The surface that the nanobody covered on its target, a DUF3139 domain-containing protein from Nitrospirota, was a patch of strands and neighbouring loops, mostly near the end of the chain, where aromatic and aliphatic side chains lay around a pair of glycines. All structures and binding effects described here were predicted by computation, and none is an experimental result.

Target sequence: MRAVDTMTHETPAALPPVPFLRRRSVRLALYGVLGAILLGMLTWRFLPYYQYTSLDEAIAKKRVVVGMSREQVLKSWGSPYKIDVTYTDSGTRRELWVFEDWIDSATVKHRYLYFEENALVGGWY

Starting nanobody sequence: QVQLVESGGGLVQPGRSLRLSCAASGYTIEYFGMAWYRQAPGKQRELVASIDPFGSTDYADSVKGRFTISRDNGKNTVYLQMNSLKPEDTAVYYCNVELGDYWGQGTQVTVSS

Predicted structure:
Amino acid sequence: MRAVDTMTHETPAALPPVPFLRRRSVRLALYGVLGAILLGMLTWRFLPYYQYTSLDEAIAKKRVVVGMSREQVLKSWGSPYKIDVTYTDSGTRRELWVFEDWIDSATVKHRYLYFEENALVGGWY
Amino acid sequence: QVQLVESGGGLVQPGRSLRLSCAASGYTIEYFGMAWYRQAPGKQRELVASIDPFGSTDYADSVKGRFTISRDNGKNTVYLQMNSLKPEDTAVYYCNVELGDYWGQGTQVTVSS
């Protein structure tokens, strides 16, 4: 037989210990975590402002949006002509608010708002 | 976030039919009045059809008898079935939630030979 290179003693060069790499990786990970925390804190800081401003803007423009409370609708549209209260079989309170719009002395149109509990859930003409 | 997405528009020959759909997301339409409007180039937007939560409908005179509005609350969708289309029906059709002032982006309907 020939020389089969049974030689597997090309020992892989020992990799140097990696204390420097580990230290660098730890710092990069910490910077990433701190950056994410900081970004999260900044977005959380402004989230109520955006929600609050949007709702106040709707009220200022005399608009109603789904989810408004009765008080918020009162601030936007004022008092209705009539409120009909009903309850479902499960006891959920529902309110139908009727608004009157007089086009002239003989013509009235209605706007209807529908509430479940204290939240606006619908409306029509 | 309330969104209305219209679909079903296109180019059709006079006398043919189209069915428009308006899929709502971000709220349920069950307790809302819904409407279709259209706007032709150079004209004011006009009401085409409306439907209240109880199924009562109203139509513009120009489409009465040819168009039918309907709703499927289970799919949160409103439809406009347009039959016997005429060139005068050419417009961008918009879906609208009554009293909420929510509008879709519109779908083009073109009726031409």
């Amino acid at each position: 037989m020939r020389a089969v290179d049974t030689m597997t003693h090309e020992t892989p060069a020992a990799l140097p210990p990696v204390p420097f790499l580990r230290r660098r990786s730890v710092r990069l990970a910490l910077y990433g975590v701190l950056g994410a925390i900081l970004l999260g804190m900044l977005t959380w800081r402004f989230l109520p402002y955006y929600q609050y401003t949007s709702l106040d803007e709707a009220i200022a423009k005399k608009r109603v949006v789904v989810g408004m409370s009765r008080e918020q609708v009162l601030k936007s549209w004022g008092s209705p002509y009539k409120i009909d209260v009903t309850y479902t079989d499960s006891g959920t309170r529902r309110e139908l608010w009727v608004f009157e719009d007089w086009i002239d002395s003989a013509t009235v149109k209605h706007r209807y708002l529908y509430f479940e509990e204290n939240a606006l859930v619908g409306g029509w003409y | 976030q309330v969104q209305l997405v219209e679909s079903g528009g296109g180019l059709v020959q006079p006398g043919r039919s189209l069915r428009l759909s308006c899929a709502a997301s971000g709220y349920t339409i069950e307790y809302f009045g819904m409407a279709w409007y259209r706007q032709a180039p150079g004209k004011q937007r006009e009401l085409v059809a409306s439907i209240d939560p109880f199924g009562s409908t109203d139509y513009a005179d120009s489409v009465k008898g040819r168009f039918t509005i309907s709703r499927d609350n289970g799919k949160n969708t409103v439809y406009l079935q347009m039959n016997s289309l005429k060139p005068e029906d050419t417009a961008v059709y918009y879906c609208n939630v009554e009293l909420g002032d929510y509008w879709g982006q519109g779908t083009q309907v073109t009726v031409s030979s």

Residues are numbered sequentially along each chain, not by an antibody scheme. The starting nanobody, the initial working design, used all three binding loops: Y31, F32 and G33 in CDR1 lay along the strand containing target G123; D52, P53 and F54 in CDR2 gathered around target W124; and E98, L99 and D101 in CDR3 covered an area including target Y125 and R63.

The first step made the CDR1 replacements Y31D and F32V, and predicted affinity fell sharply. Y31 had hydrogen-bonded to target R94 and leaned on Y114 and V121, while F32 had covered target V66 and V121 through G123. The variant could not be placed reliably, perhaps because removing both rings left too much nonpolar surface uncovered.

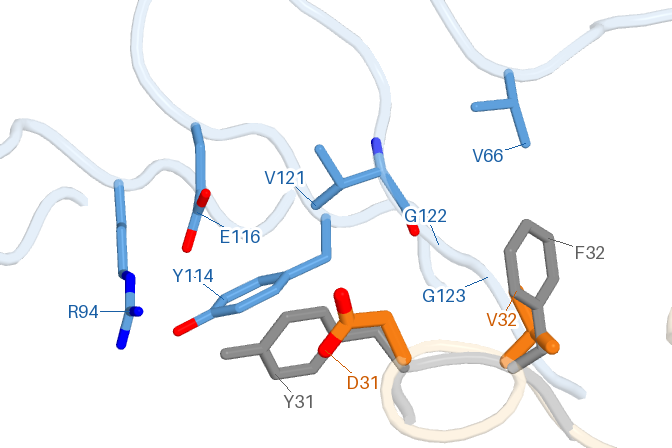
Y31D and F32V are overlaid on the earlier pose near target V66, R94, Y114 and V121, with old side chains gray, new ones orange and target residues blue. Each close-up shows one of several predicted models, with close polar atoms joined by dashes; the text counts only contacts that most of the models share.

With L99G and D101E in CDR3, predicted affinity fell steeply. L99 had touched target W77, R111 and G123 through Y125, and D101 had formed a salt bridge with target R63. No dependable binding mode emerged. Glutamate keeps the charge, so losing the leucine side chain seemed the likelier cause, though the two were not separated.

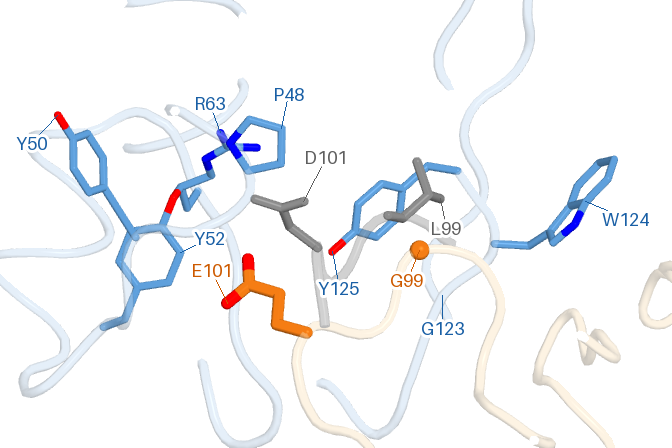
L99G and D101E are shown with target R63, G123, W124 and Y125.

Pairing F32V with G33D also brought a large fall in predicted affinity. Binder G33 had made a backbone hydrogen bond with target G123, beside the contacts of F32. The new arrangement was uncertain, but aspartate may have crowded that backbone pairing while valine covered less than the ring had.

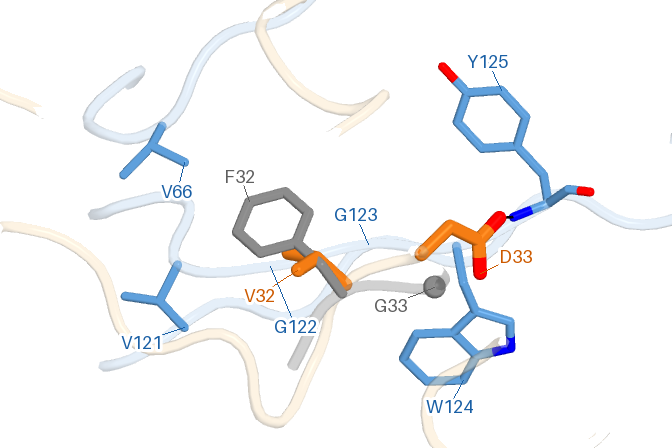
F32V and G33D appear with target V66, V121 and G123.

After Y31S and L99V, predicted affinity was about level, and the working design stayed. S31 lost the tyrosine's side-chain contacts but retained its backbone hydrogen bond to target G123. V99 gave up target W77 and R111, gained L113 and still met G123 through Y125. A ring at position 31 was therefore dispensable, at least in this combination.

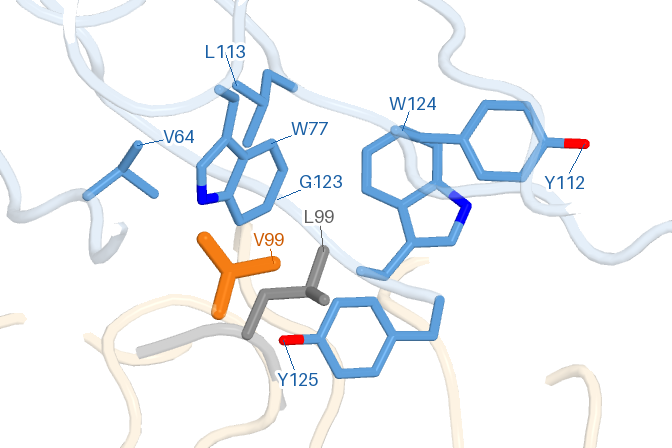
L99V is drawn among target W77, L113, W124 and Y125.

The next step introduced Y27W and Y31F in CDR1, and predicted affinity rose. F31 rested against target R94 instead of hydrogen-bonding to it, and preserved the contacts with Y114 and V121 and the backbone bond to G123. Position 27 had no lasting contact before or after. Phenylalanine may suit the nonpolar stem of arginine, but the contacts did not show which replacement helped. Both entered the working design.

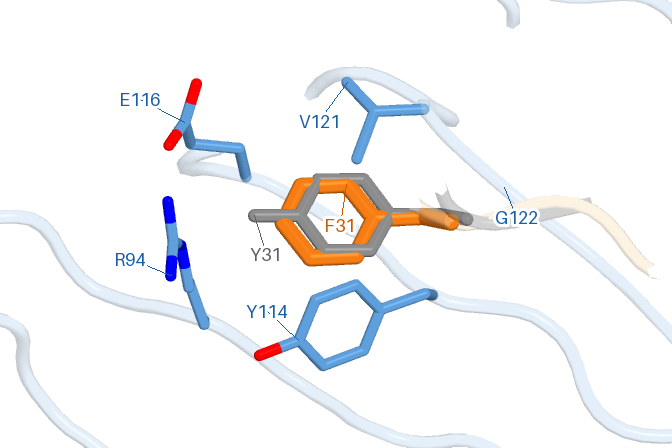
Y31F is shown beside target R94, Y114 and V121.

F54W in CDR2 and D101K in CDR3 made predicted affinity fall a long way. F54 had lain against target W124, and D101 had paired with target R63. With no trustworthy structure for the variant, repulsion between lysine and arginine and crowding by the larger tryptophan both remained possible.

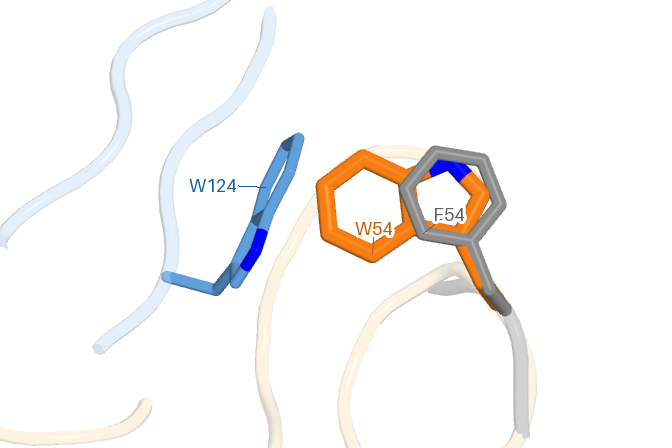
F54W is overlaid on the earlier pose beside target W124.

When F32Q was combined with P53W, predicted affinity fell heavily. F32 had covered target V66, V121 and G122, and P53 had sat against target W124. The complex became poorly defined. A polar amide probably suited the nonpolar patch badly, and exchanging a compact, rigid proline for tryptophan may have distorted CDR2.

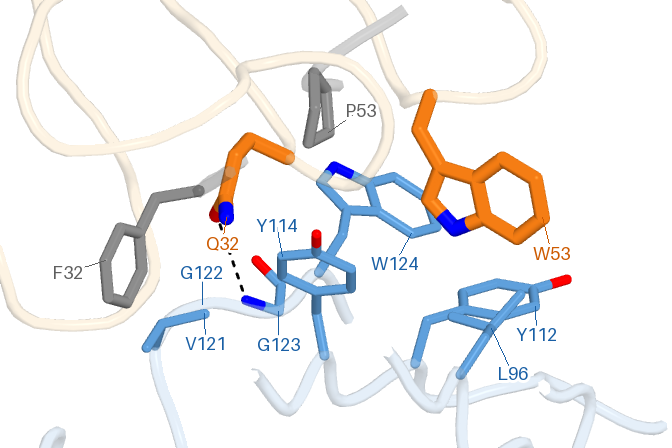
F32Q and P53W appear with target Y114, V121, G122 and W124.

E98R and L99F followed in CDR3, with a rise in predicted affinity. E98 had touched target Y125 and hydrogen-bonded to its backbone; R98 lay against W124 and bonded to Y125 backbone to backbone. F99 left target W77, R111 and W124 for V64, V66, L120 and G122, keeping G123 and Y125, which suggested that the ring fitted a hydrophobic recess.

Elsewhere, binder F54 reached target Y114 and binder G100 gained a backbone hydrogen bond to Y125, while binder F32 lost V121 and binder D101 lost R63, salt bridge included. The benefit could have come from any part of this rearrangement, and both replacements were carried forward.

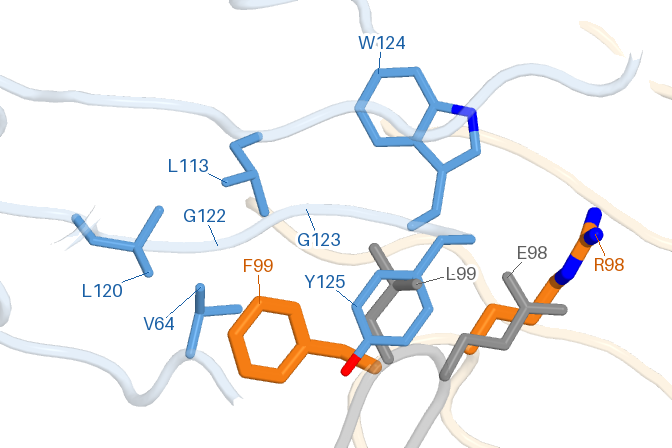
E98R and L99F are shown with target V64, L120, W124 and Y125.

On adding F31D and P53M, predicted affinity fell sharply. F31 had contacted target R94, Y114 and V121, and P53 had met target W124; their successors could not be located with confidence. Aspartate may have been costly beside nonpolar groups, and methionine may have loosened the loop.

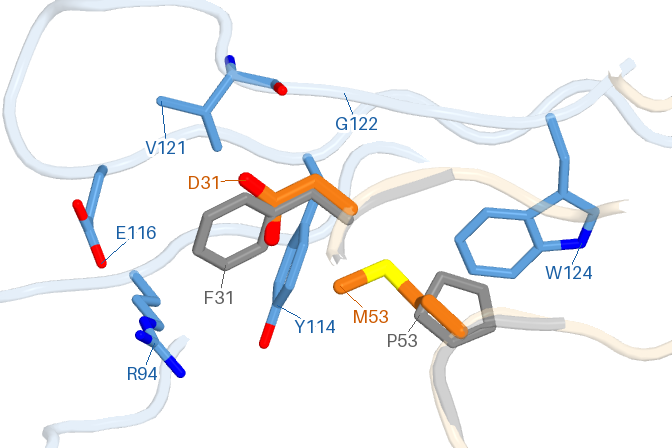
F31D and P53M are overlaid on the earlier pose near target R94, Y114, V121 and W124.

With E30Y in CDR1 and F54L in CDR2, predicted affinity rose. E30 had made no persistent contact, and Y30 only grazed target R94. F54 had touched target L96, Y114 and W124, whereas L54 kept just W124. However, binder F31, P53 and F99 gained target E116, Y114 and L113, respectively. The loops may have settled more closely, though neither replacement could be credited alone. The working design took both.

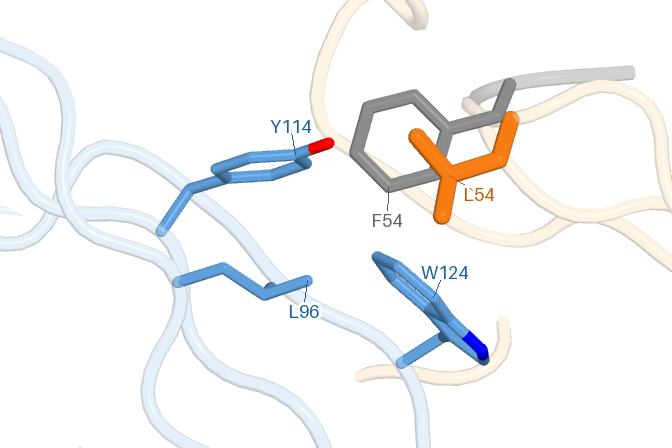
F54L is drawn with target L96, Y114 and W124.

P53L with R98T produced a steep fall in predicted affinity. P53 had nestled against target Y114 and W124, while R98 had lain along W124 and bonded to the backbone of Y125. No clear placement was found. Leucine may have altered the CDR2 turn, and the short, branched threonine probably could not cover tryptophan as arginine had.

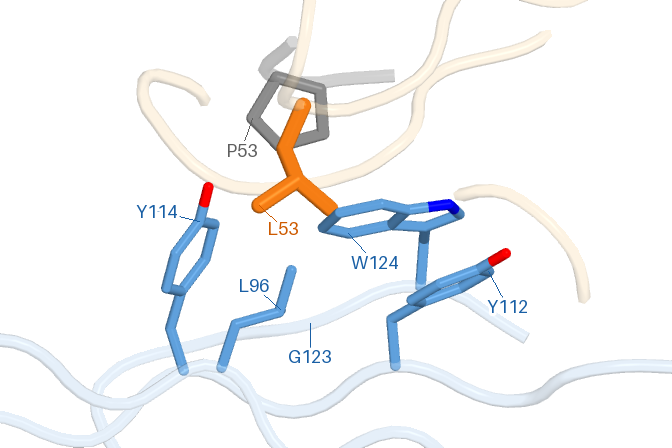
P53L is overlaid on the earlier pose near target Y114 and W124.

G33F and L54G came next, and predicted affinity fell greatly. G33 had paired with the backbone of target G123, and L54 had touched target W124. Although the new geometry was unresolved, a ring could have obstructed the backbone approach, and glycine at position 54 offered no side chain for packing.

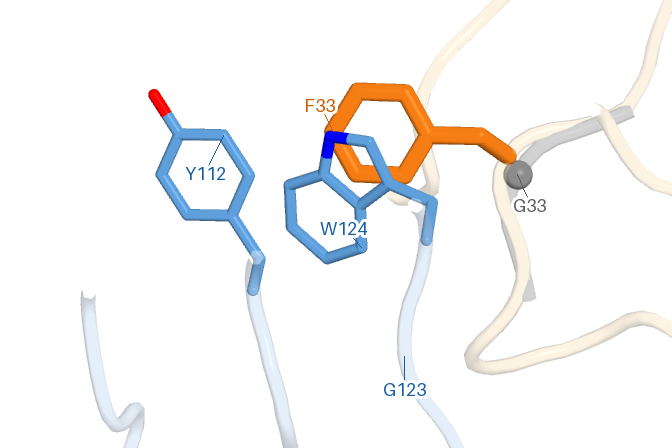
G33F is overlaid on the earlier pose beside target Y112, G123 and W124.

Under F31I and G33I, predicted affinity fell far below that of the working design. Both original residues had hydrogen-bonded to the backbone of target G123, and F31 had also spanned R94, Y114, E116 and V121. The variant had no convincing fit, possibly because branching close to the backbone hindered that pairing.

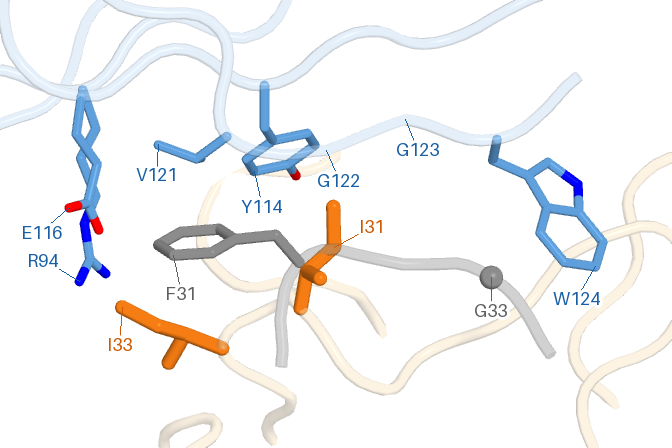
F31I and G33I appear with target R94, Y114, V121 and G123.

The step combining P53I and F99Y saw a large fall in predicted affinity. P53 had met target Y114 and W124, and F99 had been surrounded by residues including target V64, V65, V66, L113 and L120. The new contacts were uncertain. Burying a hydroxyl there could be costly, but losing the proline might alone have explained the result.

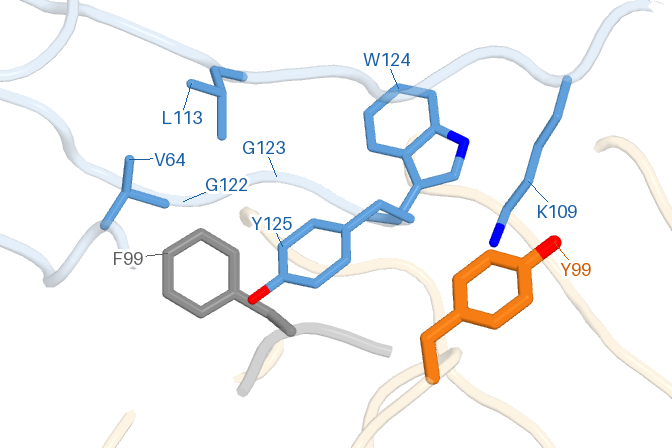
F99Y is overlaid on the earlier pose among target V64, L113, G122 and Y125.

After G33S and G100L, predicted affinity fell steeply. These glycines had made backbone hydrogen bonds to target G123 and Y125, respectively, and no reliable complex was obtained without them. Glycine fits tight spaces and permits unusual backbone angles, either of which may have mattered.

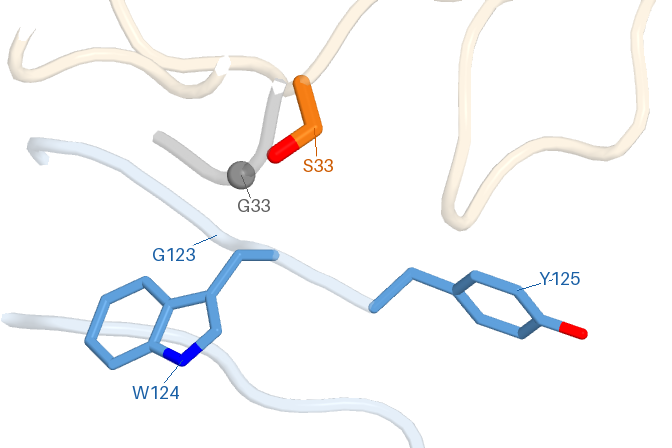
G33S is shown with target G123, W124 and Y125.

F31L together with P53K made predicted affinity fall sharply. The F31 ring had covered target R94, Y114, E116 and V121, and P53 had adjoined target Y114 and W124. The variant's position was unclear. Leucine lacks the flat face of phenylalanine, and lysine may have brought unwelcome charge and flexibility to a snug site.

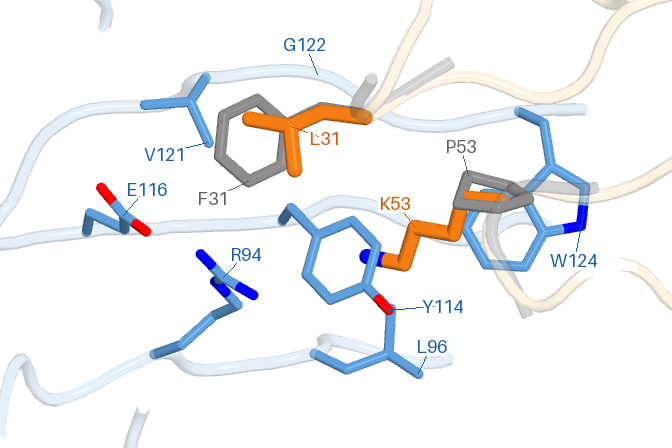
F31L and P53K are overlaid on the earlier pose near target R94, Y114, V121 and W124.

The best design overall carried Y27W, E30Y, Y31F, F54L, E98R and L99F. Its predicted affinity was far above that of the start, and its interface was modelled with confidence.

Final nanobody sequence: QVQLVESGGGLVQPGRSLRLSCAASGWTIYFFGMAWYRQAPGKQRELVASIDPLGSTDYADSVKGRFTISRDNGKNTVYLQMNSLKPEDTAVYYCNVRFGDYWGQGTQVTVSS

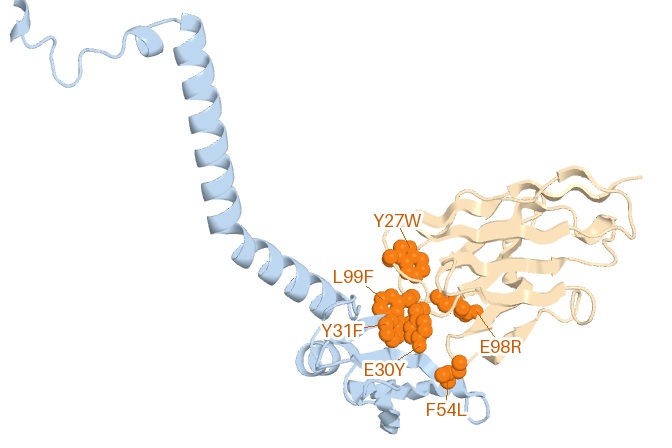
The whole final complex is shown with the target pale blue, the binder pale orange and the side chains that differ from the start as orange spheres.

Against this target, the predictions favored backbone hydrogen bonds surrounded by nonpolar packing: binder positions 31 and 33 paired with target G123, and 98 and 100 with target Y125. The preferred design had phenylalanine at 31, although serine was tolerated in one pairing, another at 32 over target V66, and a third at 99 among the target's valines and leucines. Around target W124 it placed D52, a compact proline at 53, a moderately sized hydrophobic residue at 54 and a long arginine at 98. The salt bridge to target R63 was dispensable.

The predictions disfavored every variant that gave position 33 a side chain, replaced P53, removed the ring at 32 or put aspartate at 31. Single pairings also cautioned against glycine or tyrosine at 99, glycine or tryptophan at 54, threonine at 98, leucine at 100 and glutamate or lysine at 101. Because replacements always came in pairs, each preference remained an inference about residues acting together.